Substitutions in a Nanobody Against a DUF5615 Family PIN-like Protein

The target is a DUF5615 family PIN-like protein from Longimicrobium sp.

Target sequence: MRVLLDEQIDQRLRKRFGDEFEVRAVLEVGWAGLKNGALLRAAEREYDVFVTMDRGIPHQQNIPNFQLGIVVVRAKSNRFVDLSLLVPQIEAALRVSKPGTVVYASADGPA

Starting nanobody, numbered sequentially along the chain: QVQLQESGGGLVQPGGSLRLSCTASESLSNFKRMGWYRQISGKERELVARIFIALDYKDYSDSVKGRFTITRDNTKNTVYLQMNSLKRGDTAVYYCNALLRLPGSTEDIWGQGTQVTVSS

In silico complex, binder last:
């Protein structure tokens, strides 16, 4: 499974996921600064799931029209330590993700 | 250059079954999705079934749900379409279709097509 982390997510998080996940960051692939619609269109061609902390994406974009799963992380902060604690919940959300759907990852598990 | 090799088409009676095969020249893990489209004579190509490889998510057209099943064998780089309870309206050329997940790949890959004819 190929996973793209949004630019607000600390890139060091890439190395915290299990081997079943091939994780890349928006910044390292040169897509920083793309607007959300253009970013999702670029990502759907190459990635299976997009992981973001932007809770607005499900309301701003017609997610069912993308061939991409969306995971929205609900954390207290974007600090690496806070996000690292949620890696198990993010992994659980990745495993149930489907194209054109949104799954939320938080301390309470995927929704 | 990625190639798709289809097989399994033919002539069958109404109510019969066929299994189509599509073998890719590369590992199935290199694909975003694979599936089957068909072209009924005088109509545009339409989706029949597809599988999103990494998410293992299967998507069927309403006209074939419950009758057709898409499956895969990663060890043979092959996707199958099991077609049961075939109807005369299923007569078409069936095309294997795939999308690579490589950077810069923007177009679907198509097989040459295989004829399925449902007739008594």
């Amino acid at each position: 499974m190929r996973v793209l982390l949004d630019e607000q997510i600390d890139q060091r998080l890439r190395k915290r996921f299990g081997d079943e996940f091939e994780v890349r960051a928006v910044l390292e692939v040169g897509w920083a600064g793309l607007k959300n619609g253009a970013l999702l269109r670029a990502a759907e061609r190459e990635y299976d799931v997009f992981v973001t902390m932007d809770r607005g994406i499900p309301h701003q974009q017609n997610i069912p029209n993308f061939q991409l799963g969306i995971v929205v992380v609900r954390a207290k902060s974007n600090r690496f330590v806070d996000l690292s604690l949620l890696v198990p919940q993010i992994e659980a959300a990745l495993r149930v993700s489907k194209p054109g759907t949104v799954v939320y990852a938080s301390a309470d598990g995927p929704a | 250059q990625v190639q798709l090799q289809e097989s399994g088409g033919g002539l069958v009676q109404p109510g019969g079954s066929l299994r189509l095969s599509c073998t890719a020249s590369e590992s199935l893990s290199n694909f975003k999705r694979m599936g089957w489209y068909r072209q009924i004579s005088g109509k545009e190509r339409e989706l029949v079934a597809r599988i999103f490889i990494a998410l293992d998510y299967k998507d069927y057209s309403d006209s074939v749900k419950g009758r057709f099943t898409i499956t895969r064998d990663n060890t043979k780089n092959t996707v199958y379409l099991q077609m049961n309870s075939l109807k005369r309206g299923d007569t078409a050329v069936y095309y294997c279709n795939a999308l690579l997940r490589l950077p810069g790949s923007t177009e679907d890959i198509w097989g040459q097509g295989t004829q399925v004819t449902v007739s008594s």

Every structure here is modelled, and every verdict on binding comes from a computed score of the predicted interface, not from a measurement.

The first mutant carries Y57H in CDR2 with G104Y and S105G in CDR3. In the starting design, Tyr57 packs against the target's Lys98 and Pro99, Gly104 has no steady contact, and the backbone of Ser105 hydrogen-bonds to the target's Arg45. The predicted affinity increases greatly, and this mutant becomes the template. His57 keeps only Pro99, while Tyr104 now lies against the target's Arg24 and the backbone of Gly105 bonds to Glu46. The backbones of Leu102 and Pro103 also gain bonds, to Arg2 and Arg24. A likely reason is the better-seated CDR3 loop, though the three substitutions cannot be separated.

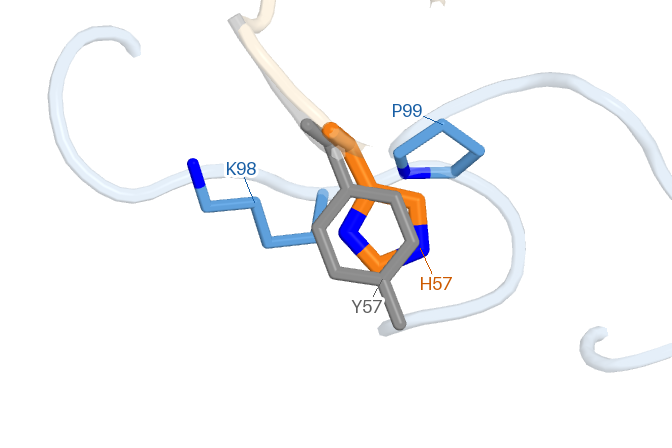
Y57H beside the target's Lys98 and Pro99, with the old side chain in gray, the new one in orange and the target's residues in blue. In every panel, a dashed line is a polar contact in that particular model; only those that persist from model to model count as bonds in the text.

The next mutant is a single substitution, P103I, in CDR3. Pro103 touches the target through its backbone, which hydrogen-bonds to Arg24. The change is computed to be favorable, and Ile103 joins the template. The backbone bond to Arg24 remains, and contacts appear elsewhere: binder Leu55 reaches the target's Ser97, and binder Arg101 packs on Glu46. Since isoleucine makes no new contact of its own, the gain may come from a loop freed of proline's rigidity.

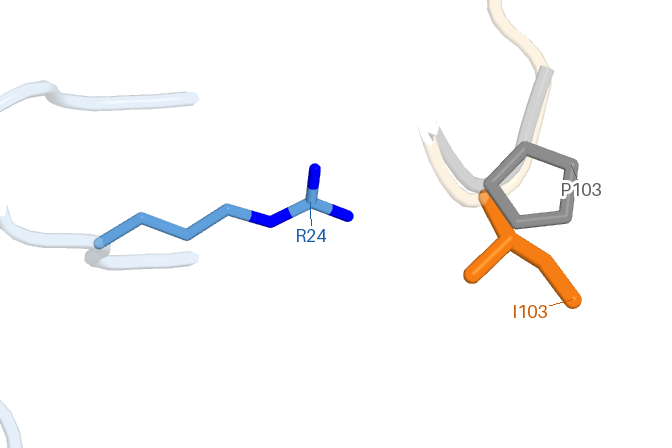
P103I near the target's Arg24.

T106A shortens a CDR3 side chain that packs on the target's Glu46. It is predicted to be neutral, so the template keeps Thr106. Ala106 shifts to Arg45, packing on it and hydrogen-bonding to it through the backbone, while binder Arg101 loses its packing on Glu46. The gains and losses plausibly offset each other.

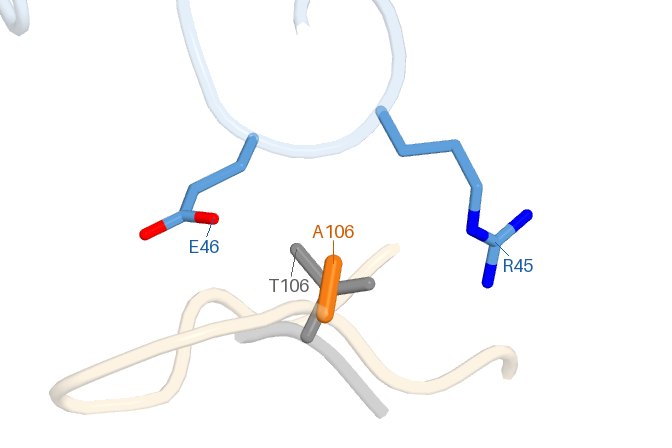
T106A near the target's Arg45 and Glu46.

Three CDR3 substitutions come together next: L99V, R101F and G105T. Leu99 packs on the target's Arg45. Arg101 does much more: it forms a salt bridge with Asp48, hydrogen-bonds to the backbone of Glu46 and packs on Arg2 and Glu46, although its positive charge also sits close to that of Arg2. Gly105 offers a backbone bond to Glu46. This mutant is far less likely to bind, by the model, and the template stands. The prediction no longer settles on one placement, so there are no new contacts to read. Phenylalanine cannot replace arginine's charge or its hydrogen bonds, which may contribute, but the three changes are not isolated.

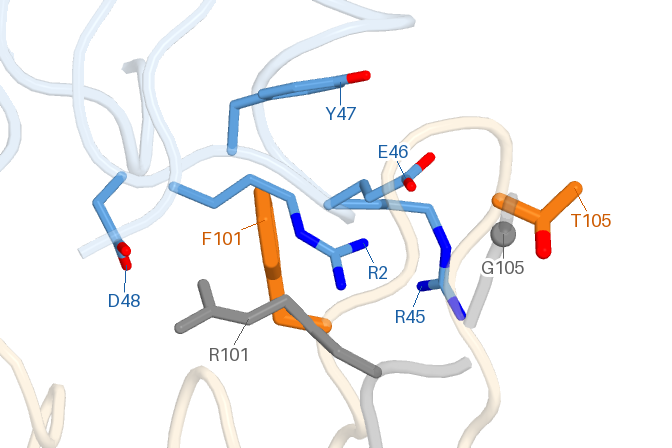
R101F and G105T laid onto the template's pose, near the target's Arg2, Arg45, Glu46, Tyr47 and Asp48.

L99I and I103E form the next pair. Leu99 packs on the target's Arg45, and Ile103 holds Arg24 through its backbone. Together they are predicted to be neutral, and the template is unchanged. Ile99 has only a marginal contact with Arg45, and Glu103 keeps the backbone bond. Binder Asp108 loses its salt bridge with Arg45, and Leu55 loses Ser97. The new negative charge near Arg24 might compensate for these losses, but the contacts show no salt bridge there.

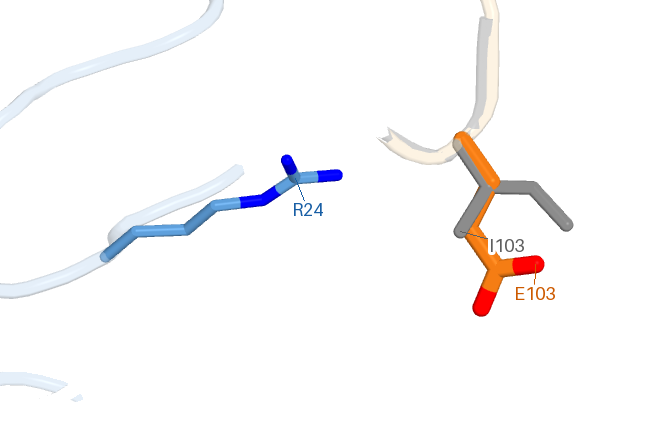
I103E near the target's Arg24.

R50S, R101Y and G105V follow. Arg50, in CDR2, packs on the target's Gln67; Arg101 makes its salt bridge to Asp48 and its contacts with Arg2 and Glu46; Gly105 gives its backbone bond to Glu46. The combination is computed to be strongly unfavorable and is dropped. No dependable placement emerges, so the contacts cannot say which change matters. One possibility is that valine's branched bulk does not fit where glycine sits.

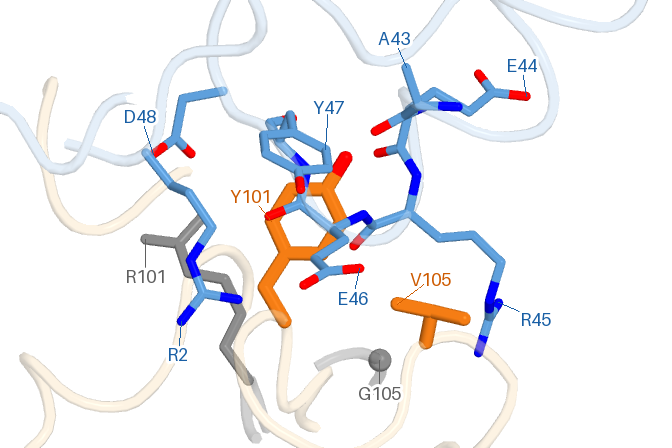
R101Y and G105V laid onto the template's pose, near the target's Arg2, Ala43, Glu44, Arg45, Glu46, Tyr47 and Asp48.

A related mutant combines R50I, R101F and G105K. The same three template residues are replaced, with the same contacts at stake: Gln67 for Arg50, Asp48, Glu46 and Arg2 for Arg101, and Glu46 for Gly105. Predicted affinity decreases sharply, and the template remains. Again the modelled complex is too uncertain to yield contacts. Loss of the polar contacts at 101 and added bulk at 105 are both plausible causes, and neither is proven.

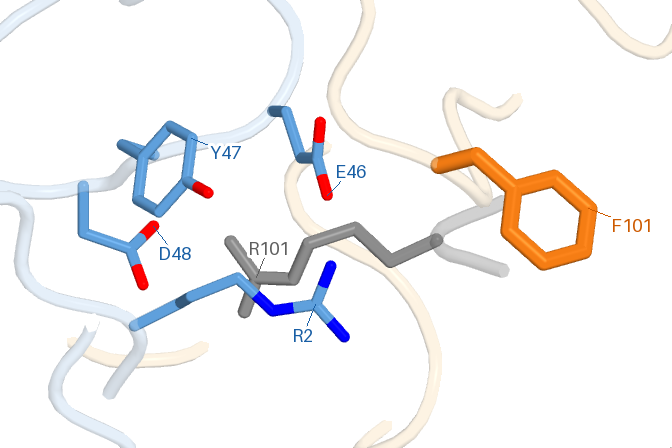
R101F laid onto the template's pose, near the target's Arg2, Glu46, Tyr47 and Asp48.

F52L, R101Q and Y104W leave Gly105 alone. Phe52, in CDR2, packs on the target's Gln67 and Pro99; Arg101 pairs with Asp48 and touches Arg2 and Glu46; Tyr104 lies on Arg24. The trio is predicted to be strongly deleterious and is not kept. The model finds no firm arrangement for it. Glutamine is polar but uncharged, so it cannot form the salt bridge to Asp48; that may be part of the cost, alongside whatever the other two changes do.

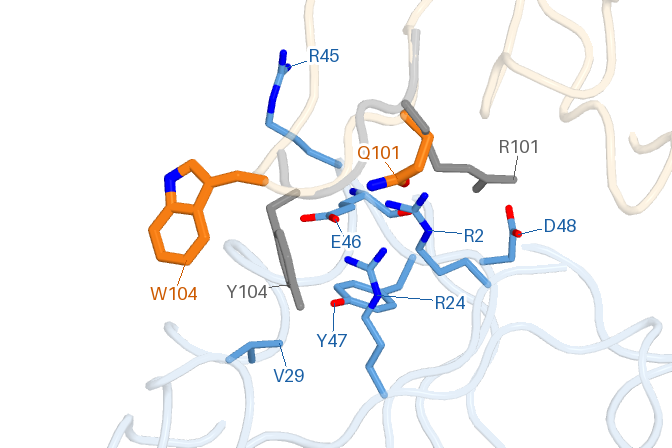
R101Q and Y104W laid onto the template's pose, near the target's Arg2, Arg24, Val29, Arg45, Glu46, Tyr47 and Asp48.

S29F in CDR1 is paired with I103E, seen once before. Ser29 has no steady contact with the target, and Ile103 offers its backbone bond to Arg24. By the model, this mutant is about as likely to bind as the template, which stays as it is. Phe29 finds no steady contact either, and Glu103 retains the backbone bond. The result fits a position 29 that lies away from the interface and a position 103 that works mainly through its backbone.

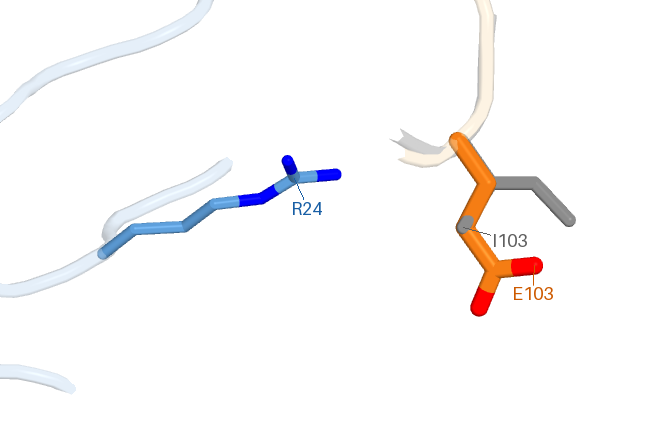
I103E near the target's Arg24, in the mutant that also carries S29F.

L55W, G105S and T106F are tried together. Leu55 is a CDR2 anchor: it packs on the target's Met1, Asp48, Ser97, Lys98 and Pro99, and its backbone hydrogen-bonds to Lys98. Gly105 bonds to Glu46 through its backbone, and Thr106 packs on Glu46. The mutant is far less likely to bind, by the model, so nothing is carried forward. No reliable contacts can be assigned. Two large aromatic side chains in places held by smaller ones may crowd the interface, but the blame cannot be divided.

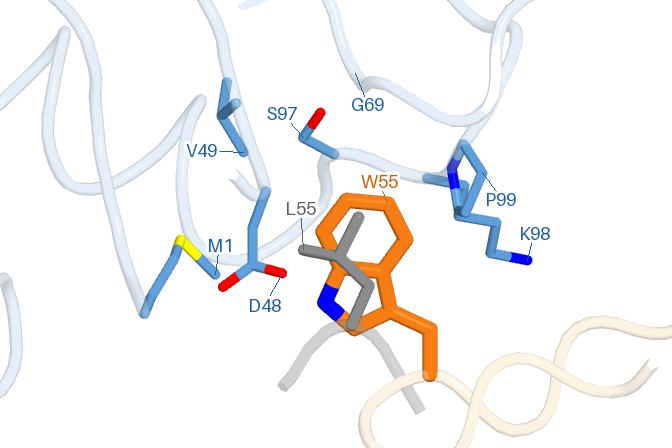
L55W near the target's Met1, Asp48, Val49, Gly69, Ser97, Lys98 and Pro99.

L55Y tests that CDR2 anchor alone, with the same leucine contacts at stake. Predicted affinity drops steeply, and Leu55 stays. Yet Tyr55 still packs on Met1, Asp48, Ser97, Lys98 and Pro99, and its side chain adds a hydrogen bond to the backbone of Asp48. The backbone bond to Lys98 is gone, and neighboring Ala54 trades Met1 for Asp48. These modest shifts do not explain so large a fall; a poorer fit for the bulkier, more polar side chain is only a guess.

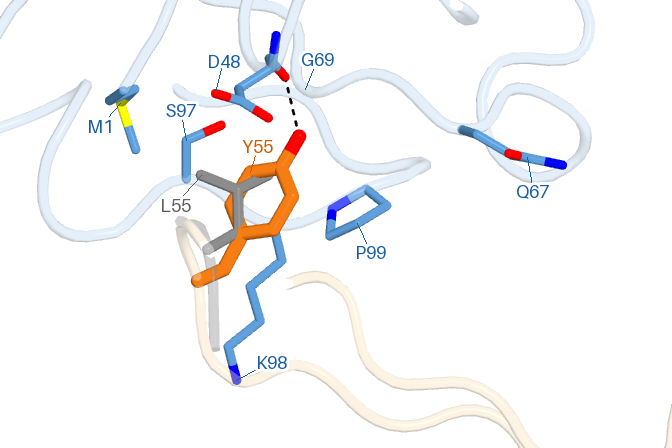
L55Y near the target's Met1, Asp48, Gln67, Gly69, Ser97, Lys98 and Pro99.

L99Y, L102Y and G105D all fall in CDR3. Leu99 packs on the target's Arg45, Leu102 bonds to Arg2 through its backbone, and Gly105 does the same with Glu46. The outcome is computed to be highly unfavorable, and the template holds. The mutant's placement is unresolved. Aspartate would bring a negative charge close to Glu46, a plausible source of repulsion, though the two tyrosines could matter as much.

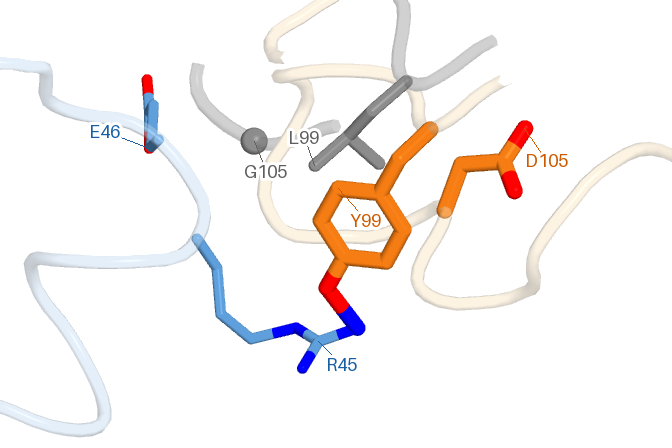
L99Y and G105D near the target's Arg45 and Glu46.

R101L and G105N make a tighter test of the same loop. Arg101 supplies the salt bridge to Asp48 and the contacts with Arg2 and Glu46, and Gly105 supplies the backbone bond to Glu46. The pair is predicted to be severely deleterious and is set aside. No trustworthy contacts replace the old ones. Leucine can offer neither charge nor a side-chain hydrogen bond to Asp48, which may explain some of the loss; the asparagine's share is unknown.

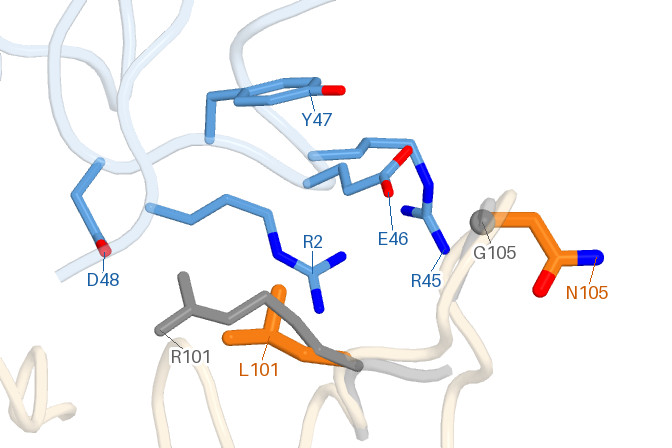
R101L and G105N laid onto the template's pose, near the target's Arg2, Arg45, Glu46, Tyr47 and Asp48.

D56N removes a negative charge from CDR2, where Asp56 makes only a fleeting contact with the target's Lys98. Predicted affinity is essentially unchanged, and Asp56 remains in the template. Asn56 has no steady contact with the target. With so little contact to lose, a small effect is what one would expect.

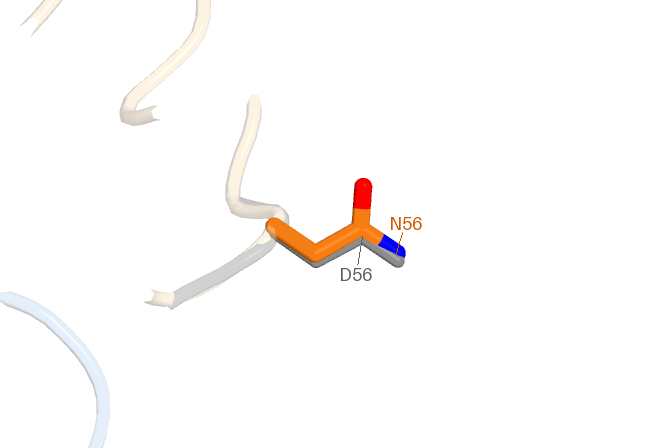
D56N in CDR2, with no target residue close enough to be drawn.

T106Y places a large aromatic ring where Thr106 packs on the target's Glu46. The mutant is less likely to bind, by the model, and the template keeps its threonine. Tyr106 packs on Arg45 instead, while binder Asp108 loses its salt bridge with that same arginine and Leu55 loses Ser97. The larger ring may be disturbing the Asp108 pairing.

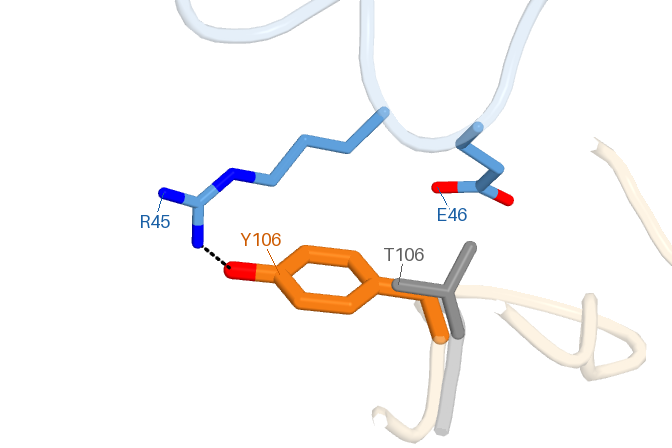
T106Y near the target's Arg45 and Glu46.

R101Y and T106A, each seen earlier in other settings, now appear together. Arg101 has its salt bridge to the target's Asp48, its bond to the backbone of Glu46 and its packing on Arg2 and Glu46; Thr106 packs on Glu46. The pair is predicted to be beneficial and becomes the new template. Tyr101 packs on Arg2, Glu46, Tyr47 and Asp48, and its side chain hydrogen-bonds to both the backbone and the side chain of Asp48. Ala106 packs on Arg45. Tyrosine may help by keeping a polar link to Asp48 without placing a positive charge near Arg2. T106A alone was neutral, which points toward Tyr101, but the pair may act jointly.

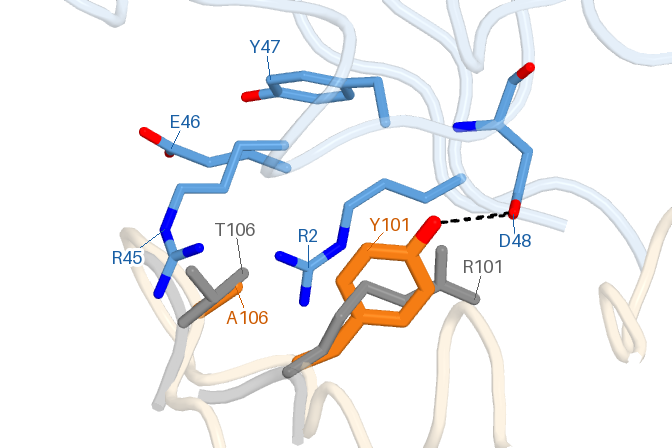
R101Y and T106A near the target's Arg2, Arg45, Glu46, Tyr47 and Asp48.

R33S in CDR1 and L55R in CDR2 are the next pair. Arg33 hydrogen-bonds to the target's Gln67, though it sits near the like charge of Arg45. Leu55 packs on Met1, Asp48, Lys98 and Pro99 and bonds to Lys98 through its backbone. Together they are computed to be very unfavorable, and both original residues stay. The prediction gives no stable picture of the mutant. Arginine at 55 would bring a positive charge near Lys98, a likely penalty, but the loss of Arg33 may contribute too.

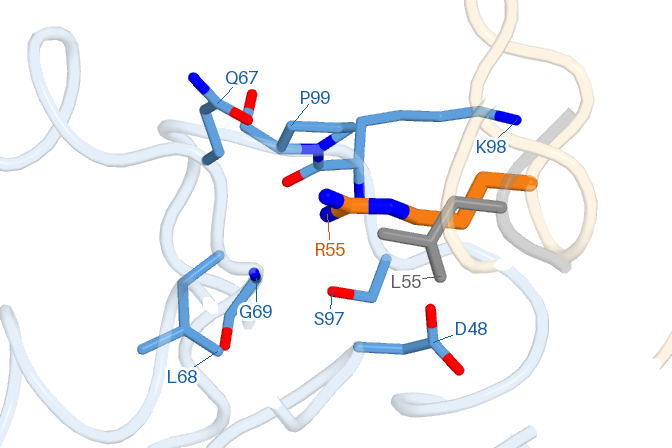
L55R laid onto the template's pose, near the target's Asp48, Gln67, Leu68, Gly69, Ser97, Lys98 and Pro99.

A106W replaces the small Ala106, which packs on the target's Arg45, with the largest side chain available. Predicted affinity falls drastically, and alanine is retained. The model cannot place the mutant with any assurance. As this is a lone substitution, the fall belongs to tryptophan, and its size is the simplest explanation.

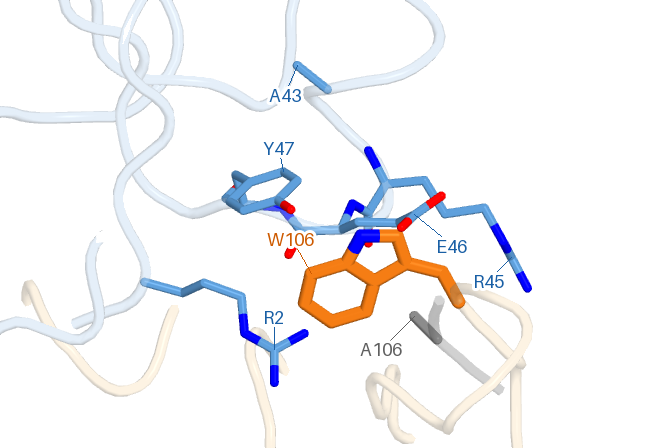
A106W laid onto the template's pose, near the target's Arg2, Ala43, Arg45, Glu46 and Tyr47.

The overall best is therefore the mutant that brought in R101Y and T106A, on top of Y57H, P103I, G104Y and S105G. It is predicted to be a far better binder than the starting design.

Final sequence: QVQLQESGGGLVQPGGSLRLSCTASESLSNFKRMGWYRQISGKERELVARIFIALDHKDYSDSVKGRFTITRDNTKNTVYLQMNSLKRGDTAVYYCNALLYLIYGAEDIWGQGTQVTVSS

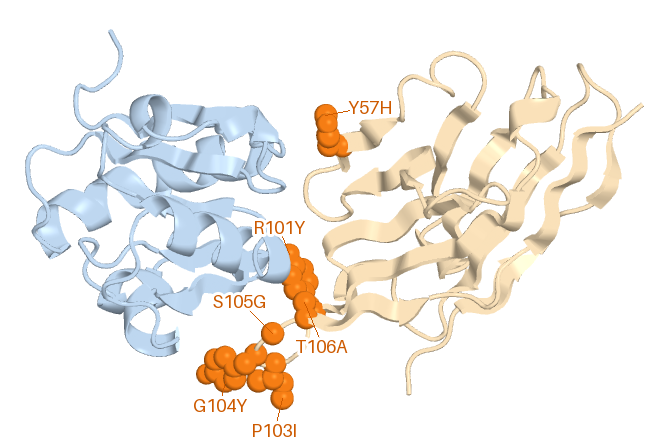
The whole final complex, with the target in pale blue, the binder in pale orange and the side chains that differ from the start as orange spheres.

Taken together, the predictions favor a binder that fits closely around the target's charged surface. In CDR2, position 55 calls for leucine, a compact hydrophobic side chain against Met1, Asp48, Lys98 and Pro99; tyrosine alone is costly there, and tryptophan and arginine appear only in failing combinations. In CDR3, position 101 needs a polar link to Asp48. Arginine and tyrosine both serve in a template, whereas phenylalanine, leucine and glutamine fail, though always in company. Position 105 is best left as glycine: six replacements for it all sit in failing mutants, but none was tried alone. Position 106 wants a small side chain, threonine or alanine, because tyrosine and especially tryptophan hurt on their own. Position 103 is more forgiving, since its backbone holds Arg24 and glutamate is tolerated in place of isoleucine. Lys32, Arg33 and Arg50 meet the target around Gln67, as does Phe52, which also touches Pro99; keeping them is prudent, although no single substitution tests them. What to avoid is bulk at 55 and 106, and probably any side chain at 105 or a purely hydrophobic one at 101.